Sequence edits to a minibinder against precorrin-2 dehydrogenase

The target is precorrin-2 dehydrogenase from Marinilabiliaceae.

Target sequence: MRKSTGKNFLPIAIDITGEKILVIGGGQSAWNKIKILKRFDADVEVIALKVCDEIKESGIPYRIKAYEKADLSGFLMVYSCTNYPEVDRQIVRDGREAGVLVNIHDQPALCQFISPAIYQKDHLRIAVTSNGTDVYGTIEARDRIKHYFENNQ

Starting binder sequence: QEKAKEDYERAKKLIKEVIKKGDLELADKAEKEVEQKLKQYGSDDDDIDFDDLYYALRQYKRAIEENQ

Here is the predicted structure of the unmutated complex.
Amino acid sequence: MRKSTGKNFLPIAIDITGEKILVIGGGQSAWNKIKILKRFDADVEVIALKVCDEIKESGIPYRIKAYEKADLSGFLMVYSCTNYPEVDRQIVRDGREAGVLVNIHDQPALCQFISPAIYQKDHLRIAVTSNGTDVYGTIEARDRIKHYFENNQ
Amino acid sequence: QEKAKEDYERAKKLIKEVIKKGDLELADKAEKEVEQKLKQYGSDDDDIDFDDLYYALRQYKRAIEENQ
């Protein structure tokens, strides 16, 4: 069951050196995204009404507040992990106006970029994407690639 | 470590079955099982990512519901 996003996502690697990344939301979905970002040494900040213990214990800077348009200032990209549709739509509009790349958790049709399935092997960063339409297929392909590399040493 | 790998592979097999059948009850069962494993193994799994599986299940469950 693949659902069209109406989008065409170009696979790229983006330079995050000296850039800041905003995560809006403080629950498990936000923490899961932060874990991935930390593996790439991203400079992450969090804004949320409440933050989970994992975020509190992580050393990642966070602010307890509601999202406001001014919060996007100075960020390369933003991940919204709030599950509030009205807030998500506002973030999309604000990001477009501010030139900030927007990802909305679980809503690929609202995203300017999406996360691939990632396997890091030594200096390589192997990313699998299916234009947002086959989430399990990307995971399965990533796992097959990982298995191949780990069993052909 | 070995148990986590077995649980991960079992979860993938269950997700494949959900995709094949498009059955909302099976999707609900699968989501609960993967959610349990995500809680059990936490955030210490560079090698095993139950978060990916949980995210995939949520997407397929939503697609099934929208086709109802």

All structures here are computer models, and the effects on binding estimated from them have not been tested by experiment.

The first mutant changes binder isoleucine 19 to valine and asparagine 67 to glycine. Ile19 rests against target Tyr136, while Asn67 only grazes target Met1. The predicted effect is negative, and the starting design remains the incumbent. The mutant cannot be placed reliably on the target. Valine may be too short to cover Tyr136, or glycine may loosen the third helix.

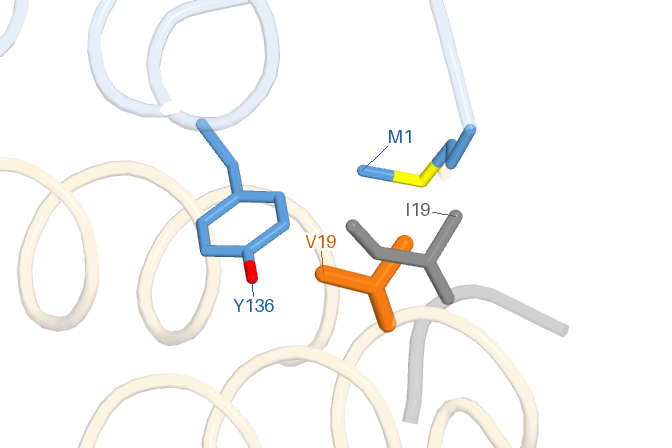
Isoleucine 19 to valine with target Met1 and Tyr136, showing the old side chain in gray, the new in orange and target residues in blue. The close-ups each come from a single predicted structure, whose polar contacts are dashed; the description keeps to bonds found in a majority of the models.

The next edit is tyrosine 55 to leucine, in the binder's third helix, where the ring lies against target His105, Asp106 and Val135. The modelled interaction gets stronger, and this mutant becomes the incumbent. Leu55 keeps the His105 and Asp106 contacts but leaves Val135. The binder shifts, and its Asp51 trades a hydrogen bond to target Asn32 for one to His105. The smaller side chain may let the helix settle more comfortably.

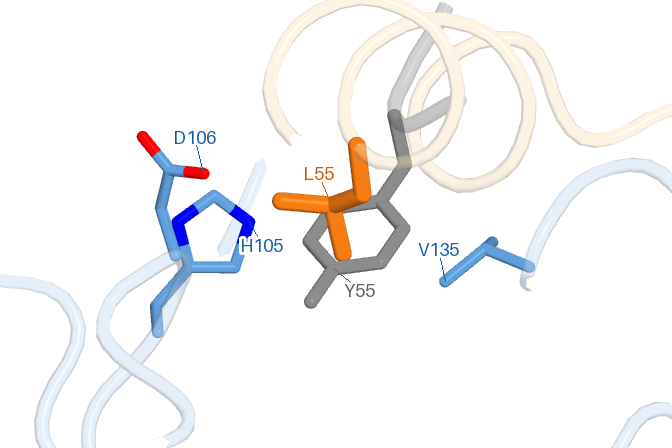
Tyrosine 55 to leucine, with target His105, Asp106 and Val135.

Binder isoleucine 15 to lysine is paired with arginine 58 to methionine. Ile15 packs against target Tyr136, and Arg58 forms a salt bridge with target Asp106. By the model, this mutant is far less likely to bind, and no dependable pose emerges. Placing a charge at a hydrophobic contact and removing an ion pair could each be responsible.

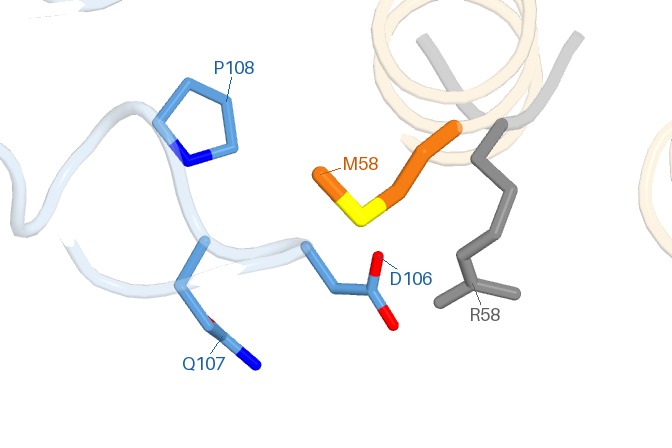
Arginine 58 to methionine, with target Asp106, Gln107 and Pro108.

Another mutant combines binder isoleucine 15 to arginine, aspartate 45 to asparagine and aspartate 46 to lysine. Ile15 meets target Tyr136. In the loop, Asp45 has no lasting partner, while Asp46 lies against target Arg39 and hydrogen-bonds to it through the backbone. The combination is predicted to destabilize the complex severely. Its placement is uncertain, but Lys46 could repel Arg39, and arginine may be a poor substitute for the nonpolar Ile15.

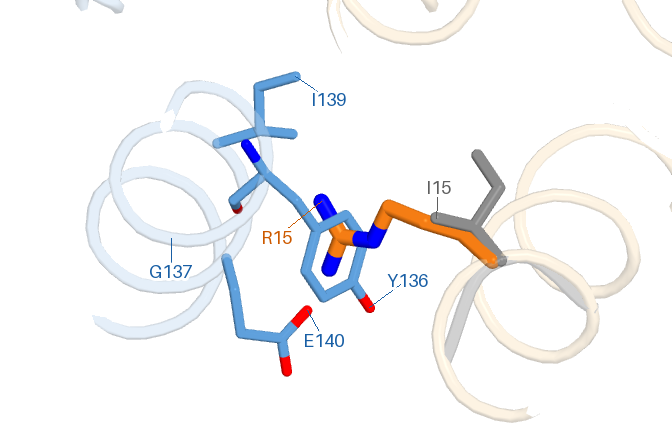
Isoleucine 15 to arginine, overlaid on the earlier design's pose, with target Tyr136, Ile139 and Glu140.

In the binder's third helix, alanine 56 to isoleucine, glutamine 59 to isoleucine and tyrosine 60 to tryptophan are made together. Ala56 sits against target Val135 and Tyr136, Gln59 hydrogen-bonds to the backbone of target Gly132 and Val135, and Tyr60 now has no steady contact. The predicted effect is strongly negative, with no trustworthy pose. Isoleucine cannot make the side-chain hydrogen bonds of Gln59, and extra bulk at 56 or 60 may add crowding.

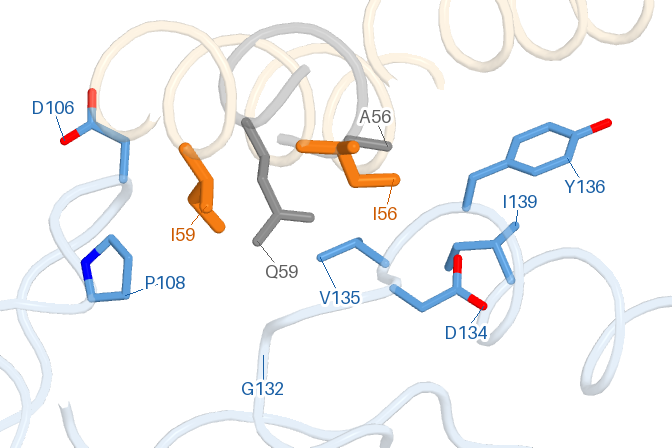
Glutamine 59 to isoleucine and alanine 56 to isoleucine, with target Gly132, Val135 and Tyr136.

Binder isoleucine 15 to tryptophan alters only the first-helix contact with target Tyr136. The edit is predicted to be very harmful, and the model finds no convincing arrangement for the complex. Since tryptophan is also hydrophobic, size and shape probably matter here. Lysine and arginine, tried alongside other edits, likewise lack the compact branched form of isoleucine.

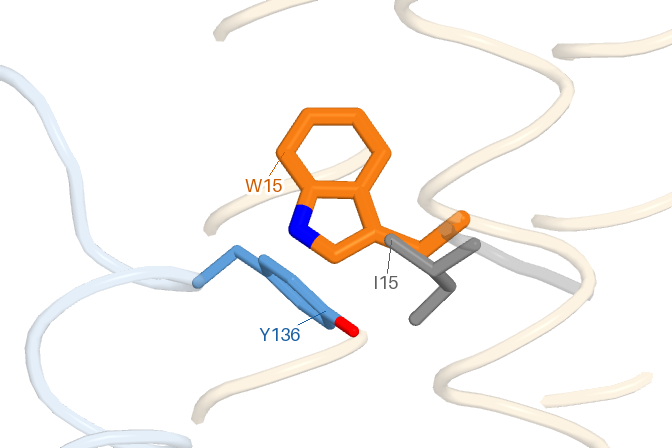
Isoleucine 15 to tryptophan, with target Tyr136.

The following mutant carries binder aspartate 46 to proline, leucine 53 to asparagine and glutamate 66 to threonine. Asp46 contacts target Arg39, Leu53 packs against target Ile139, and Glu66 has no regular partner. The modelled interaction gets much weaker, and the binder's position is unresolved. A polar asparagine facing the hydrophobic Ile139 is a plausible cause, although the edits are not separated.

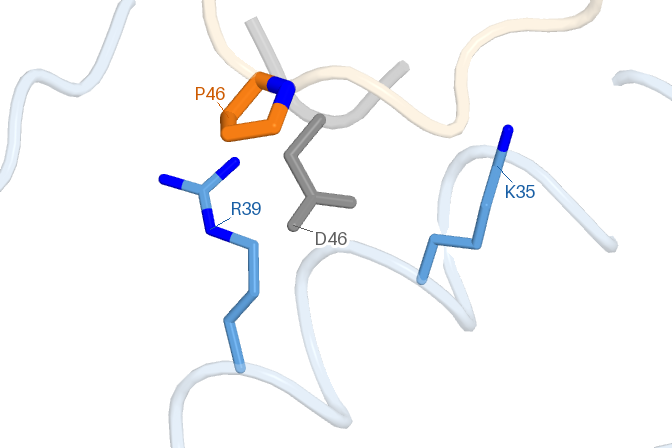
Aspartate 46 to proline, with target Lys35 and Arg39.

Binder lysine 16 to arginine comes with serine 43 to glycine. Lys16 only brushes target Tyr136, and Ser43, in the loop, leans on target Lys35. The pair is predicted to stabilize the complex, and both edits enter the incumbent. Arg16 lies against Tyr136 and hydrogen-bonds to it. Gly43 makes little contact, but the neighboring Gly42 gains a backbone hydrogen bond to target Trp31. The broad guanidinium group, a more pliable loop or both may account for the gain.

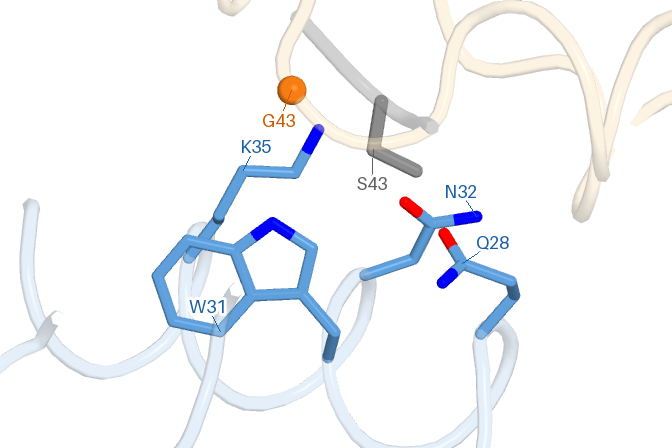
Serine 43 to glycine, with target Trp31, Asn32 and Lys35.

Next is binder tyrosine 60 to glutamate, at a third-helix position with no persistent target contact in the incumbent. The predicted effect is positive, and the edit is carried forward. The contacts do not explain this, since Glu60 gains no partner and sits near the like charge of target Asp134.

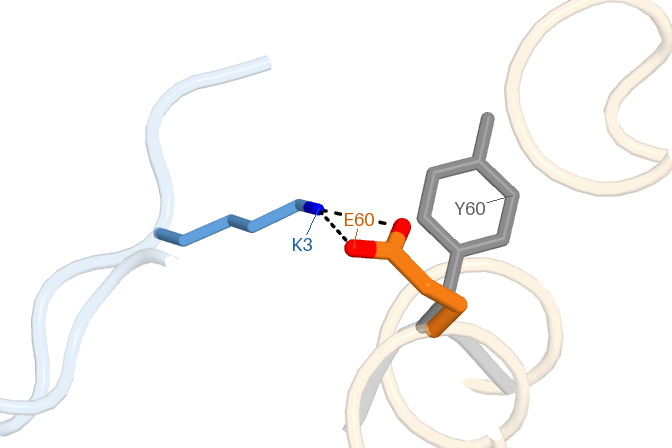
Tyrosine 60 to glutamate, with target Lys3.

Binder tyrosine 8 to aspartate is combined with glutamine 59 to leucine. Tyr8 hydrogen-bonds to target Arg142 and Asp143, while Gln59 bonds to the backbone of target Gly132 and Val135. The model makes binding much less likely and offers no reliable pose. Asp8 could repel Asp143, and leucine, like isoleucine earlier, lacks the amide of Gln59. Either change could be enough.

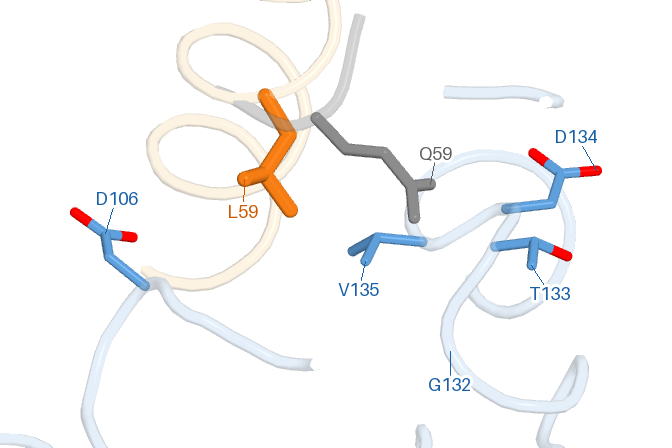
Glutamine 59 to leucine, with target Gly132, Thr133 and Val135.

A further mutant makes binder valine 34 to isoleucine, aspartate 46 to proline and aspartate 52 to histidine. Val34, in the second helix, has no steady target contact, Asp46 by now only skims target Arg39, and Asp52 lies against target Ile139. The set is predicted to be helpful and is adopted whole. Ile34 still has no partner, Pro46 rests on Arg39, and His52 reaches target Ala117 as well as Ile139. Binder Asp47 and Asp49 gain hydrogen bonds to target Arg142 and Asn32, respectively. Histidine may suit the nonpolar patch better than a carboxylate, and proline may steady the loop, but neither is tested alone. Proline's presence here suggests that it was not the sole problem in the earlier Asn53 mutant.

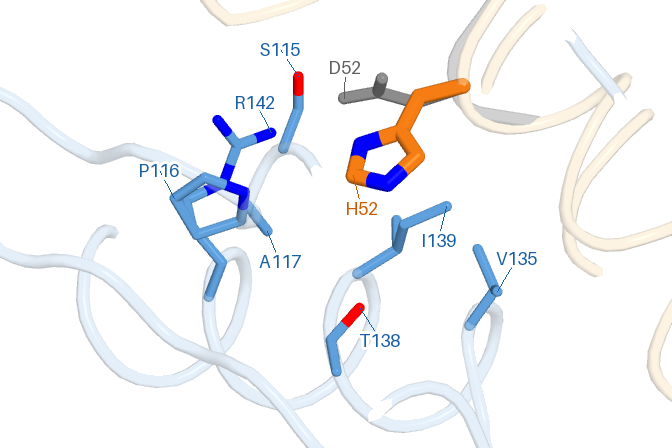
Aspartate 52 to histidine, with target Ala117, Ile139 and Arg142.

Binder lysine 5 to glutamate reverses a first-helix charge that has no regular target partner. The edit is predicted to be harmless but brings no gain, so the incumbent stands. Glu5 also stays clear of the target, which probably explains the tolerance, and a new salt bridge between binder Glu66 and target Lys3 makes no evident difference.

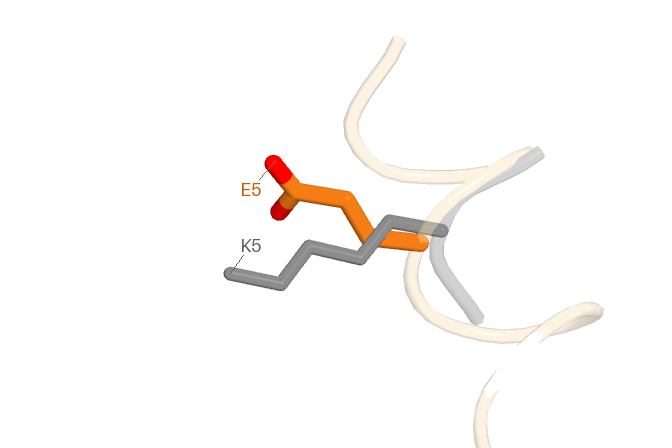
Lysine 5 to glutamate, with no target residue near enough to draw.

Binder aspartate 51 to glutamate accompanies alanine 63 to isoleucine. Asp51 hydrogen-bonds to target Ser29 and His105 and touches Asn32, whereas Ala63 hardly reaches target Met1. The modelled interaction is essentially unchanged, and neither edit is kept. Glu51 retains the same contacts, suggesting that either acidic side chain can serve, and Ile63 only grazes Met1 and Arg2.

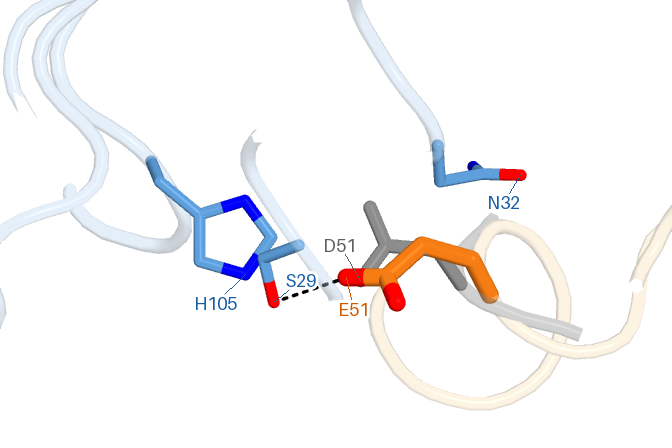
Aspartate 51 to glutamate, with target Ser29, Asn32 and His105.

Binder alanine 63 to isoleucine is then made alone, at the same faint contact with target Met1. The predicted effect is neutral, leaving the incumbent in place. Ile63 just brushes target Arg2, so the added bulk apparently finds no pocket to fill.

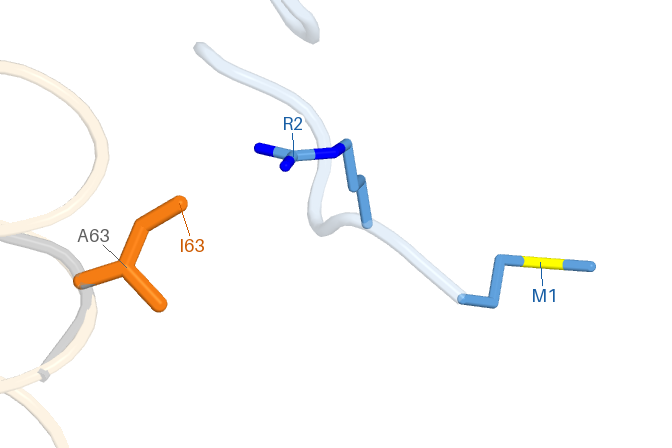
Alanine 63 to isoleucine, with target Met1 and Arg2.

The next pair is binder aspartate 51 to valine and tyrosine 54 to histidine. Asp51 bonds to target Ser29 and His105, and Tyr54 packs against that same histidine. Together they are predicted to destabilize the complex. Val51 touches only target Asn32, His54 has no steady contact, and binder Asp47 loses its salt bridge to target Lys146. The missing carboxylate is a likely contributor, given that the glutamate mutant kept its bonds and its predicted strength, but His54 may share the blame.

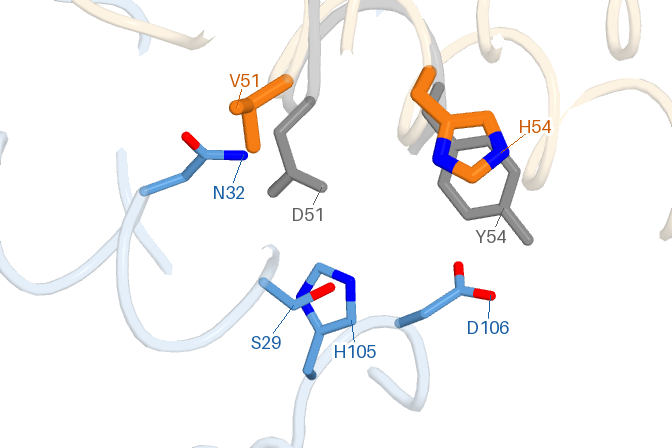
Aspartate 51 to valine and tyrosine 54 to histidine, with target Ser29, Asn32 and His105.

Binder isoleucine 48 to glutamine changes a loop residue that makes no sustained contact with the target. This mutant is less likely to bind, by the model. Gln48 has no partner either, but binder Gly42 and Asp49 lose their hydrogen bonds to target Lys35 and Asn32, while Asp44 gains a salt bridge to Lys35. The effect seems indirect, perhaps because Ile48 helps hold the loop in shape.

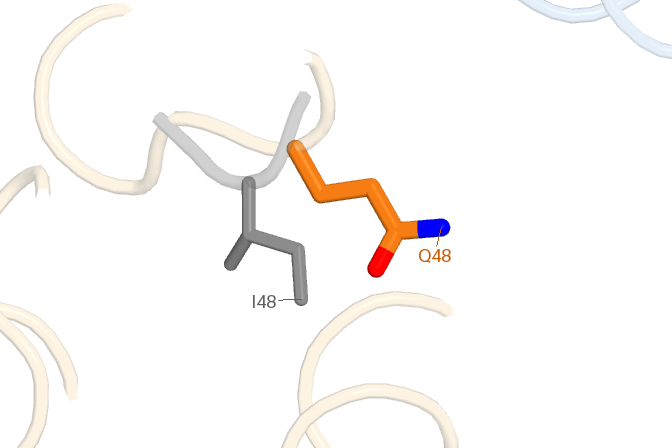
Isoleucine 48 to glutamine, with no target residue in drawing range.

In the binder's second helix, leucine 38 to asparagine replaces a side chain resting on target Gln28. Predicted binding stays about level, and the edit is not retained. Asn38 hydrogen-bonds to target Asn32, while binder Asp49 loses its own bond to that residue and Asp51 its bond to target Ser29. The gains and losses may roughly cancel.

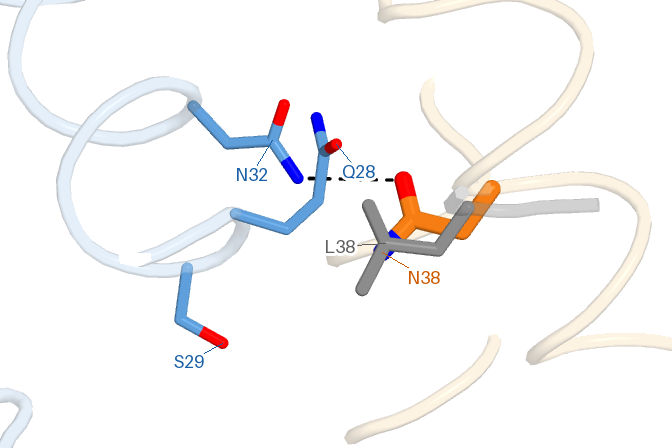
Leucine 38 to asparagine, with target Gln28, Ser29 and Asn32.

Binder glutamate 2 to leucine alters a residue near the amino terminus with no stable target contact. The edit is predicted to be neither helpful nor harmful, and the incumbent stays. Leu2 is also out of contact, so its chemistry probably matters little to the interface.

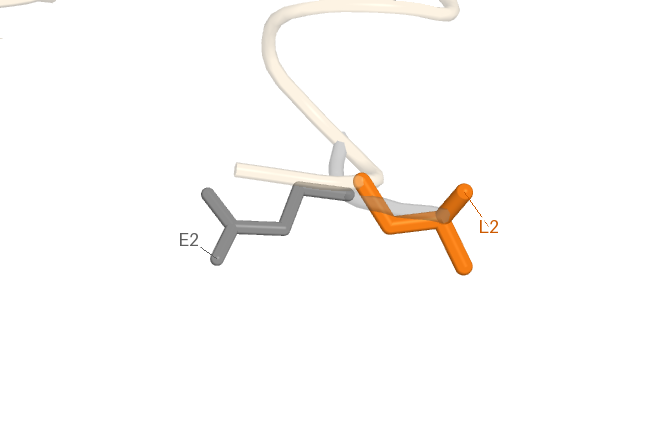
Glutamate 2 to leucine, with no target residue close enough to show.

Binder histidine 52 to threonine is joined by arginine 58 to tyrosine and glutamate 66 to lysine. His52 covers target Ala117 and Ile139, Arg58 pairs with target Asp106, and Glu66 has no consistent partner. The modelled interaction becomes far weaker. Thr52 reaches only Ile139, Tyr58 touches Asp106 without a salt bridge, and Lys66 stays unpaired. Binder Lys12 and Arg16 also stop packing against target Tyr136. The lost ion pair could matter, as in the Met58 mutant, but neither case isolates it.

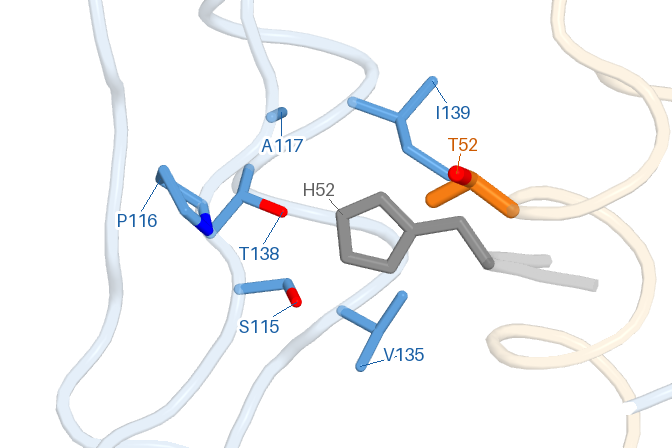
Histidine 52 to threonine, with target Ala117, Thr138 and Ile139.

The best design is the incumbent, which carries Arg16, Ile34, Gly43, Pro46, His52, Leu55 and Glu60. Its interface is modelled with confidence, and it is predicted to bind far better than the starting design.

Final binder sequence: QEKAKEDYERAKKLIREVIKKGDLELADKAEKEIEQKLKQYGGDDPDIDFDHLYLALRQEKRAIEENQ

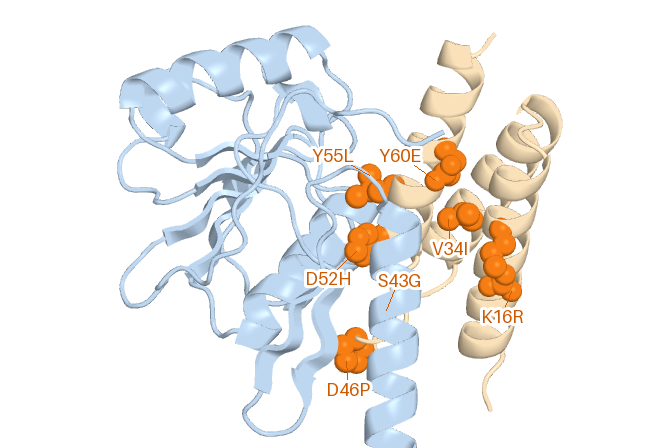
The final complex, with the target in pale blue, the binder in pale orange and side chains that differ from the start as orange spheres.

The predictions favor a binder that surrounds target Tyr136 with the compact nonpolar Ile15, Ile19 and Ala56, supplemented by a hydrogen bond from Arg16. They favor Leu53 and His52 over target Ile139, and leucine rather than tyrosine at binder position 55, beside target His105 and Asp106. On the polar side, the preferred design has Tyr8 and Lys12 facing target Asp143, Gln59 bonding to the target backbone, Arg58 and Arg62 pairing with target Asp106, and an acidic residue at 51 for target Ser29 and His105. Its loop retains Ile48 and presents Asp47 to target Arg142 and Lys146. Glutamate is favored over tyrosine at binder position 60 for no clear reason, while the edits at 2, 5, 38 and 63 make little difference.

The clearest things to avoid, by the model, are tryptophan at binder position 15 and glutamine at 48. Evidence from combined edits only also argues against positive charge at 15, aspartate at 8, asparagine at 53, and giving up the carboxylate at 51, the arginine at 58 or the amide at 59.